Editing a minibinder against an Acinetobacter spore coat protein U domain

Our starting design is a helical minibinder of 63 residues, and its target is a spore coat protein U domain-containing protein from Acinetobacter.

Target sequence: MKKLLLLILSLSAYSIANAGFNILNTPEVISVGRCHMGYCSWSKSISTKIISETSKNVLLEATLLGGTSEFDPEDSRGGDQDIRWDKKPHKLIINCSYTKPSVGSGSQLTILDFSSEDGMPAVYDSDISVYFKYCHSYTDNGDAPKEFGYIN

Starting binder sequence: MTKKEELLKKLDEYAKRFEEKGIEENDNGFSKDDILRIKAIISIDADDEMLDNIEEYVDSKAG

Predicted structure:
Amino acid sequence: MKKLLLLILSLSAYSIANAGFNILNTPEVISVGRCHMGYCSWSKSISTKIISETSKNVLLEATLLGGTSEFDPEDSRGGDQDIRWDKKPHKLIINCSYTKPSVGSGSQLTILDFSSEDGMPAVYDSDISVYFKYCHSYTDNGDAPKEFGYIN
Amino acid sequence: MTKKEELLKKLDEYAKRFEEKGIEENDNGFSKDDILRIKAIISIDADDEMLDNIEEYVDSKAG
Repeated sequence: MKKLLLLILSLSAYSIANAGFNILNTPEVISVGRCHMGYCSWSKSISTKIISETSKNVLLEATLLGGTSEFDPEDSRGGDQDIRWDKKPHKLIINCSYTKPSVGSGSQLTILDFSSEDGMPAVYDSDISVYFKYCHSYTDNGDAPKEFGYIN
Repeated sequence: MTKKEELLKKLDEYAKRFEEKGIEENDNGFSKDDILRIKAIISIDADDEMLDNIEEYVDSKAG
């Protein structure tokens, strides 16, 4: 009877963890954003604050450091790049949501439309990268919208 | 007024305080840009629980 009860509790916990986001709360996580015109943009995590967490979405404030490197066609995703980090961090507001995924910077809010016919324009690569880094702890070079179920 | 409309009005009142004081950011590191970002998020689809959480947050930062 005890073993069966423990098994049921374990299954319930796993069910919740698999249904949601995986919010990044680790500092010093480096990811590449957009590479364009001979340069790549980068971000390094500093801190994450959850403003609101509901069954529907997670609204968070990300504090991060931006950076720039020269374009390396052999390694555009990270690693031992010569990244020139900005001197001051900045804040983003990120809405982790399967219905209205979005990233807010300054006075702008970008809604990430992953299902657009031609895919998202490359100008959004940094926003997409930051969204999946913070909402899913994802920094790999895959098709993240497909991998996490935003599109087929 | 709905809860969303009440919170948006409160955010406008906070933004007015920044303008009256001539500041962009308060001692808590909360800014007019933070208000604009939060208003935009509220507008896309915040439920009552999310609105309550946001209100608590902005009151702690700007109240």

The binder lays its second and third helices across the target's strands and neighbouring loops. Binder residues I41, M50 and I54 gather around target L59, while A40 and I44 rest on target L109 and I111, respectively. Toward the other end of the site, binder D34 and R37 sit near the target's K91 and I93. Every structure and binding outcome here is a computed prediction, with no experimental affinity measurement behind it.

1. We begin with D34S in the second helix. The aspartate forms a salt bridge with target K91, but also sits near the like charge of target E61. D34S improves predicted binding. The serine hydrogen-bonds to E61 and packs against target I93, although binder Y57 loses its own bond to E61. Relieving the repulsion probably outweighs losing the salt bridge. This variant becomes the current lead.

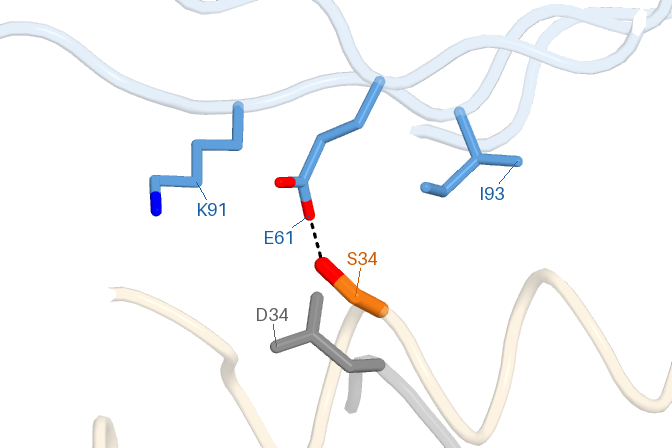
D34S beside target E61, K91 and I93, with the old side chain gray, the new one orange and target residues blue. In every panel, a dashed line is a polar contact in that particular model; some don't hold up in repeat predictions, and the text doesn't count them.

2. Next is A40N, where the second helix rests an alanine on target L109. A40N makes predicted binding weaker. The asparagine still touches L109, and binder L36 picks up target S107, so the contacts offer no clear explanation. We keep the alanine.

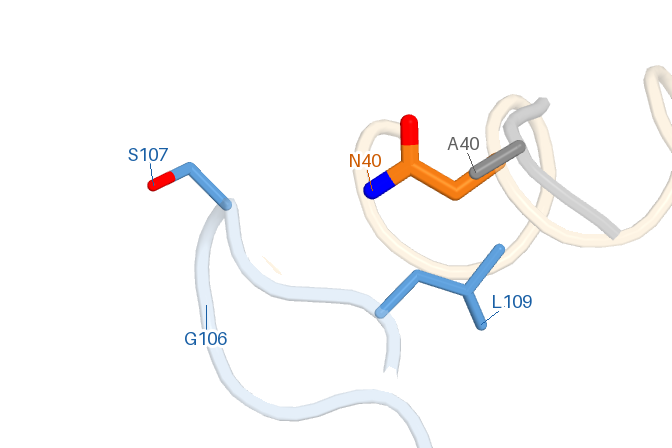
A40N with target G106, S107 and L109.

3. This trial pairs F30L with Y57I. F30, in a loop, only grazes target E61, while Y57, in the third helix, packs on target I51. Predicted binding with the pair worsens sharply. L30 makes no lasting contact, and I57 still reaches I51. A branched side chain may be a poor substitute for the broad tyrosine ring, but the two edits cannot be separated here. Neither is kept.

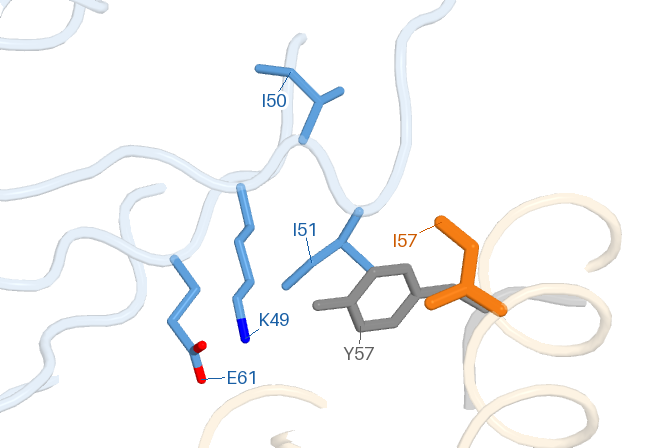
Y57I with target K49, I51 and E61.

4. Now we take G29E, D47Y and N53D together. The G29 backbone hydrogen-bonds to target K91, D47 brushes target K56, and N53 hydrogen-bonds to target S52. The variant shows much poorer predicted binding. Y47 packs on target K56 and N57, and D53 keeps the S52 bond, but E29 loses contact and binder S34 lets go of target E61. The loop may need glycine's flexibility, though any of these edits could contribute. The current lead stands.

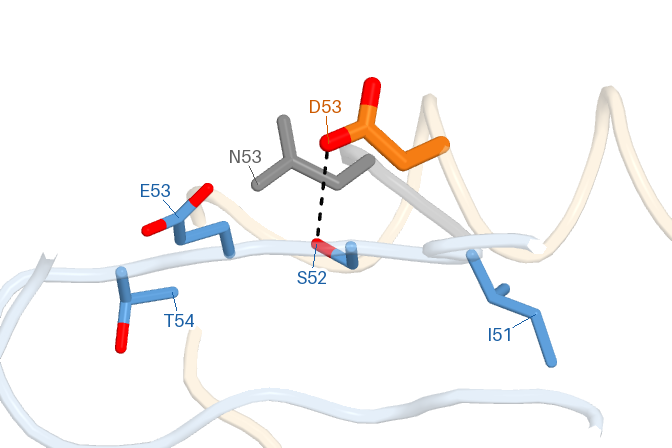
N53D with target S52, E53 and T54.

5. I38L changes a second-helix isoleucine that packs against target I51 and I93. I38L weakens predicted binding. The leucine only skims target I51 and L59, and the bond from binder S34 to target E61 disappears. Since the two side chains are the same size, the position of the branch probably matters. Isoleucine stays.

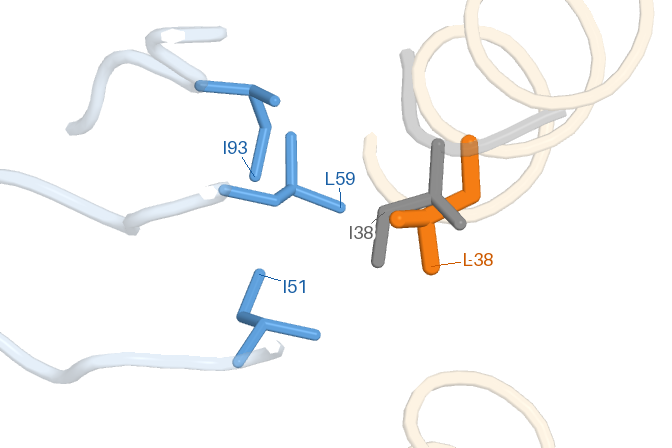
I38L with target I51, L59 and I93.

6. R37Y replaces the neighbouring arginine, which lies over target I93, G104 and G106 and hydrogen-bonds to the G106 backbone. R37Y makes computed binding weaker. The tyrosine keeps those contacts and adds target S105 and Q108, but binder I41 comes off I93. A rigid ring may keep the helix from settling against the strands. We drop the edit.

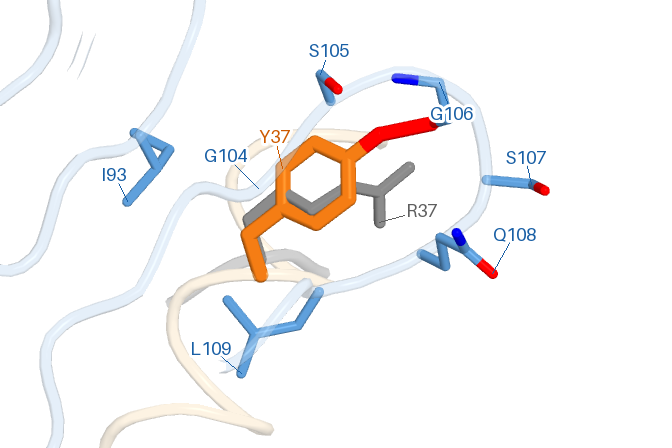
R37Y with target I93 and the stretch from G104 to L109.

7. Here E25V, D45L and E49L each swap an acid for a hydrophobic residue. E25 forms a salt bridge with target K91, D45 hydrogen-bonds to target N95 and S97 and touches K100, and E49 rests on target T54. Predicted binding with these edits worsens greatly. The complex has no reliable modelled arrangement, so we cannot read new contacts. Losing several polar partners at once is a plausible cause. None is carried forward.

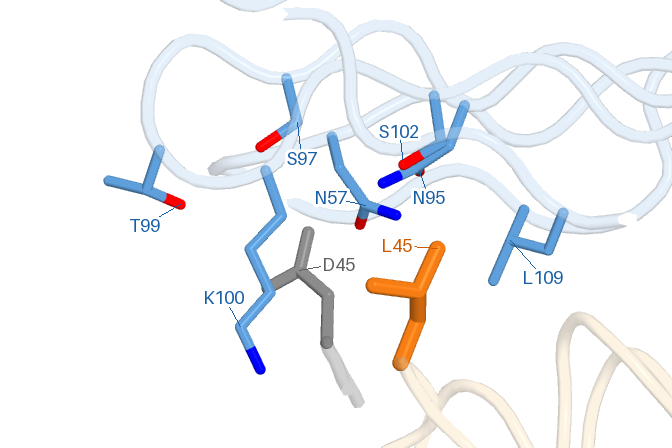
D45L with target N95, S97 and K100.

8. D47N removes the charge from a loop residue that lightly touches target K56. The D47N variant shows poorer predicted binding. The asparagine merely grazes target T54. Because the shape hardly changes, the likely loss is attraction to the lysine, which can act without close contact. The aspartate remains.

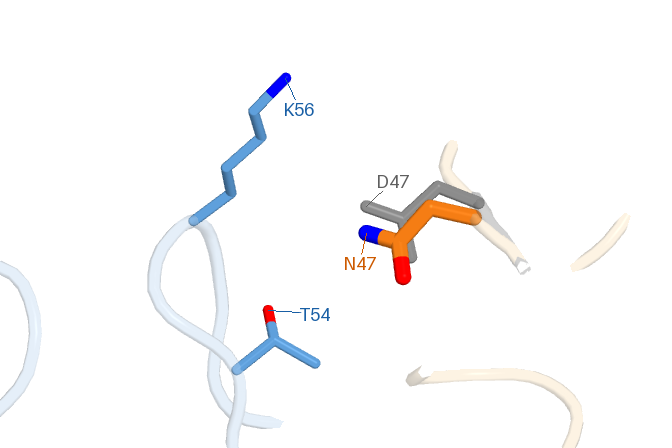
D47N with target T54 and K56.

9. We now combine A40K, M50L and N53K. A40 touches target L109, M50 packs on target N57 and L59, and N53 bonds to target S52. The combination weakens predicted binding severely, leaving no trustworthy placement of the binder. Added lysines may be unwelcome on a surface already bearing several, but no single edit can be blamed. The current lead is unchanged.

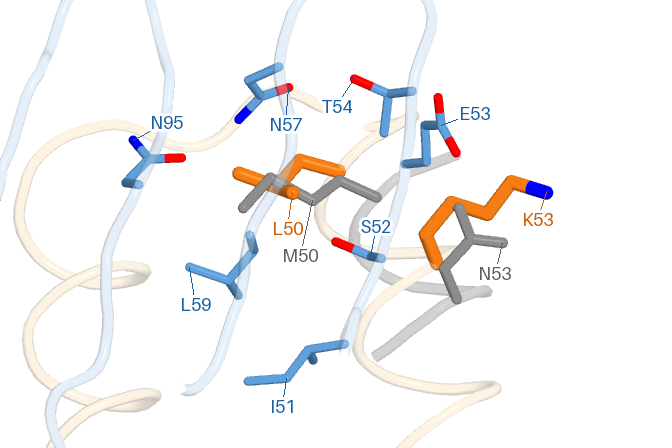
M50L and N53K with target S52, N57 and L59.

10. Next come L8I, D45E and I54V. L8, in the first helix, has no consistent target contact. D45 bonds to target N95 and S97 beside K100, and I54 packs on target L59. Together the edits make predicted binding stronger. I8 stays off the target, E45 keeps the aspartate's partners, and V54 only brushes target I51, S52 and L59. Binder I44 gains contact with K100, while M50 leaves target N57. The binder may be seated a little differently, though no edit can claim the credit. All three enter the current lead.

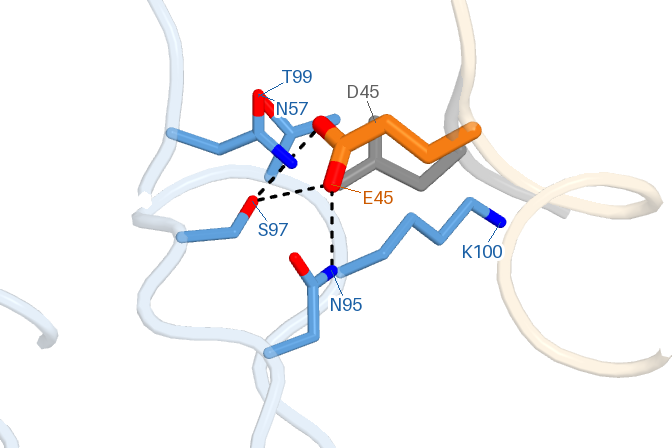
D45E with target N95, S97 and K100.

11. We return to A40N on this new background, where the alanine still rests on target L109. Predicted binding with A40N holds about level. The asparagine touches L109, as binder I44 now does too. Set beside trial 2, this suggests that an edit's cost depends on its surroundings. With no gain, alanine stays.

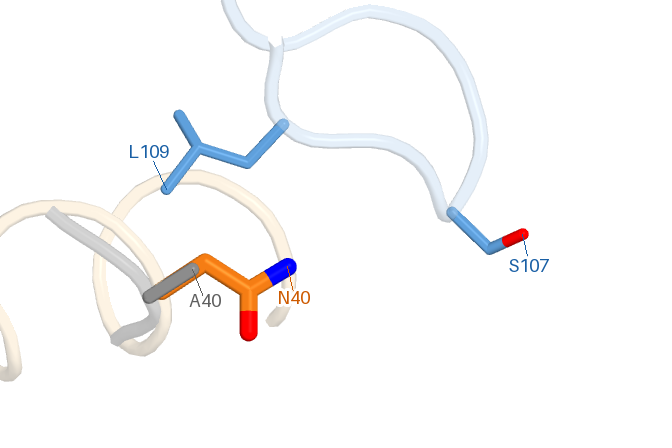
A40N with target S107 and L109.

12. Y57P and K61R both fall in the third helix. In the current lead, Y57 packs on target I51 and hydrogen-bonds to target E61, while binder K61 sits near the like charge of target K49. This variant shows far poorer predicted binding. P57 hardly reaches I51 and R61 makes no stable contact, although binder N28 and F30 find K49. Proline removes the ring and probably disturbs the helix, but its effect is not isolated. Both edits are discarded.

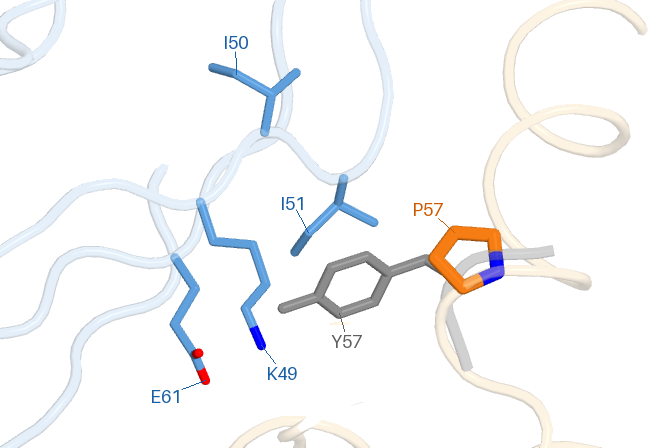
Y57P with target K49, I51 and E61.

13. This trial joins E45L to Y57H. E45 bonds to target N95 and S97, and Y57 contacts target I51 and E61. The pair greatly weakens predicted binding. L45 packs on target N95 and K100, and H57 on I51, but both positions lose their hydrogen bonds. The salt bridge from binder D47 to target K56 goes too. Each tyrosine replacement has accompanied a large loss, which points to Y57 without proving it. We keep the current lead.

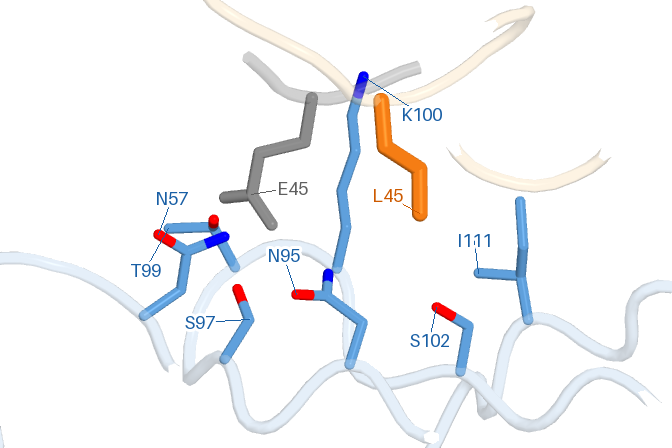
E45L with target N95, S97 and K100.

14. N53S shortens the third-helix residue that hydrogen-bonds to target S52. N53S makes predicted binding weaker. The serine still touches S52 but forms no bond, probably because it lacks the amide's reach. Asparagine is retained.

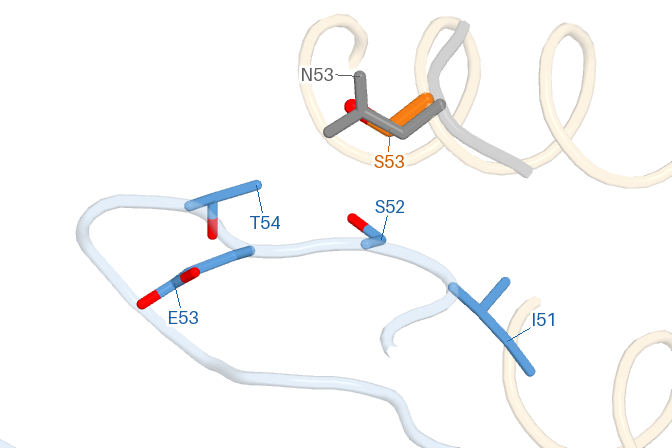
N53S with target I51, S52 and T54.

15. A40G removes the methyl group that rests on target L109. Predicted binding with A40G holds roughly steady. Glycine scarcely touches L109, so that small contact apparently contributes little in this background. The current lead keeps its alanine.

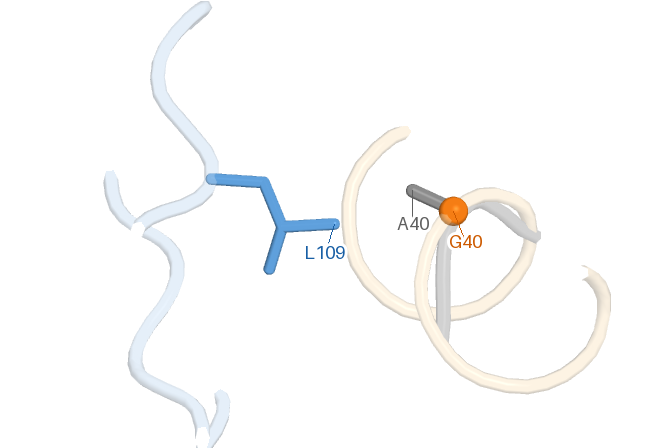
A40G beside target L109.

16. Now F30L is paired with R37A. F30 grazes target E61, while R37 packs on target I93, G104 and G106 and bonds to the backbones of target K91 and G106. The variant shows better predicted binding. L30 has no persistent contact. A37 still packs on I93 and G104, with a backbone-to-backbone hydrogen bond to G106, and binder L36 and I44 gain target G106 and L109, respectively. A small residue may let the helix nestle closer, which would also fit the tyrosine result, but F30L could contribute. Both edits join the current lead.

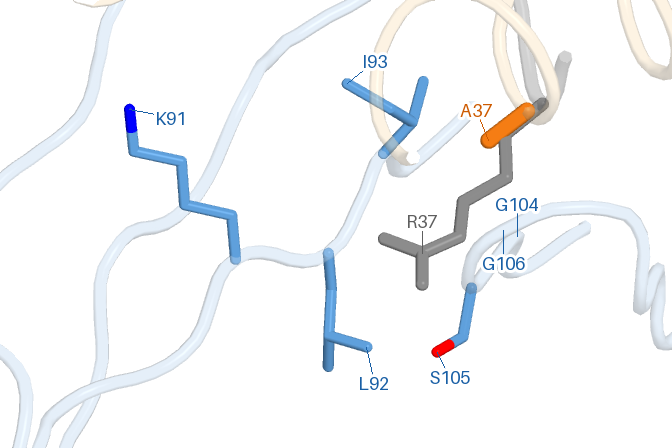
R37A with target K91, I93, G104 and G106.

17. E45K and D47M alter the loop between the second and third helices. E45 bonds to target N95 and S97 beside K100, and D47 forms a salt bridge with target K56. These edits weaken predicted binding. Neither new residue stays in contact with the target. Losing both acids, and placing a lysine near K100, probably spoils the charge match. The loop is left as it was.

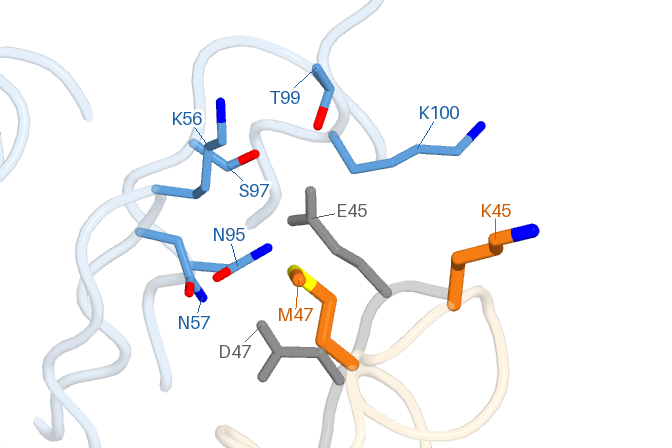
E45K and D47M with target K56, N95, S97 and K100.

18. E45F changes that same glutamate alone, again the partner of target N95, S97 and K100. E45F makes predicted binding essentially no different. The ring packs against target N57, N95 and K100, while binder I44 loses K100. Broad packing may compensate for the missing hydrogen bonds, so an acid is not indispensable here. We stay with glutamate.

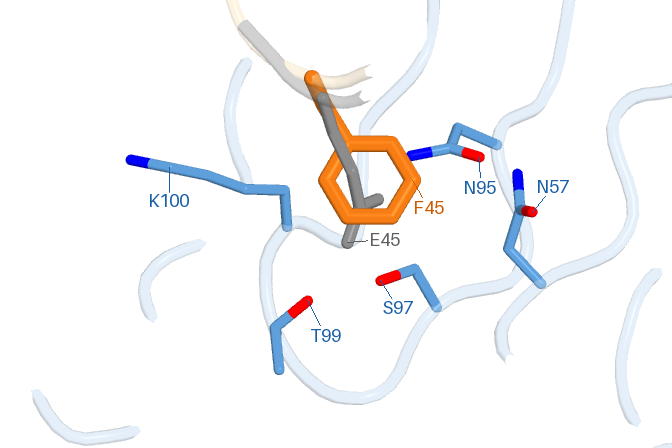
E45F with target N57, N95 and K100.

19. I38Y and I44F put rings into the second helix. I38 packs on target I51 and I93, and I44 on target K100, L109 and I111. Predicted binding with this pair worsens markedly. Y38 adds target L59 and a hydrogen bond to target E61, and F44 adds a backbone bond to K100, while binder S34 leaves I93. The extra contacts do not explain the loss, though one or both rings may crowd the interface. Neither is kept.

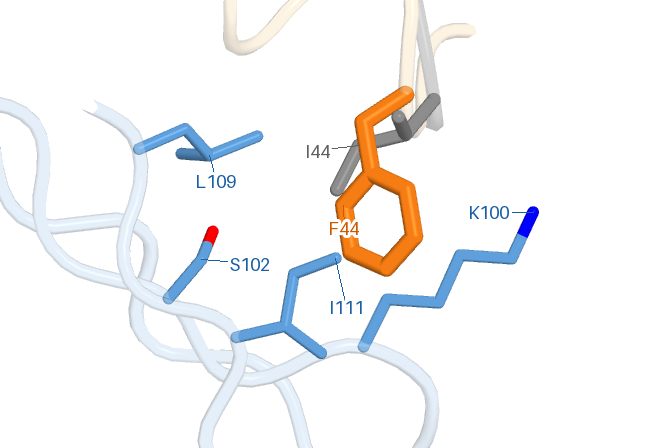
I44F with target K100, L109 and I111.

The best design overall is the lead from trial 16, carrying L8I, F30L, D34S, R37A, D45E and I54V. It is predicted to bind far better than the start, and its interface is modelled with confidence.

Final binder sequence: MTKKEELIKKLDEYAKRFEEKGIEENDNGLSKDSILAIKAIISIEADDEMLDNVEEYVDSKAG

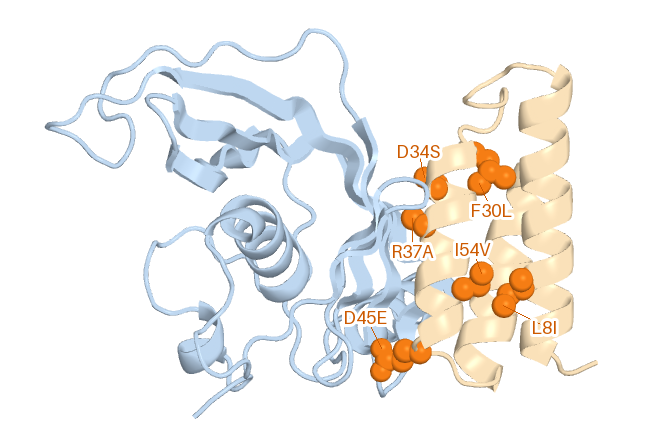
The final complex, with the target pale blue, the binder pale orange and side chains that differ from the start as orange spheres.

So what does this target want? The predictions favor a closely fitted hydrophobic centre, with binder I38, I41, I44, M50 and Y57 covering target I51, L59, I93, L109 and I111. Isoleucine is preferred at 38, and tyrosine appears important at 57, although it is only changed alongside other residues. I41 is never varied, so its role rests on contacts alone.

Around that centre, they favor a small, neutral hydrogen-bonding residue at binder position 34, facing target E61, and probably a small one at 37, against target G104 and G106. Asparagine suits 53, opposite target S52, and an acid suits 47, near target K56. Position 45 accepts glutamate or phenylalanine, and alanine is sufficient at 40.

The predictions argue against an acid beside target E61, aromatic bulk at 37 or at 38 and 44 together, proline at 57, and stripping away the acids that face the target's lysines. In these models, a good fit counts for more than additional contacts.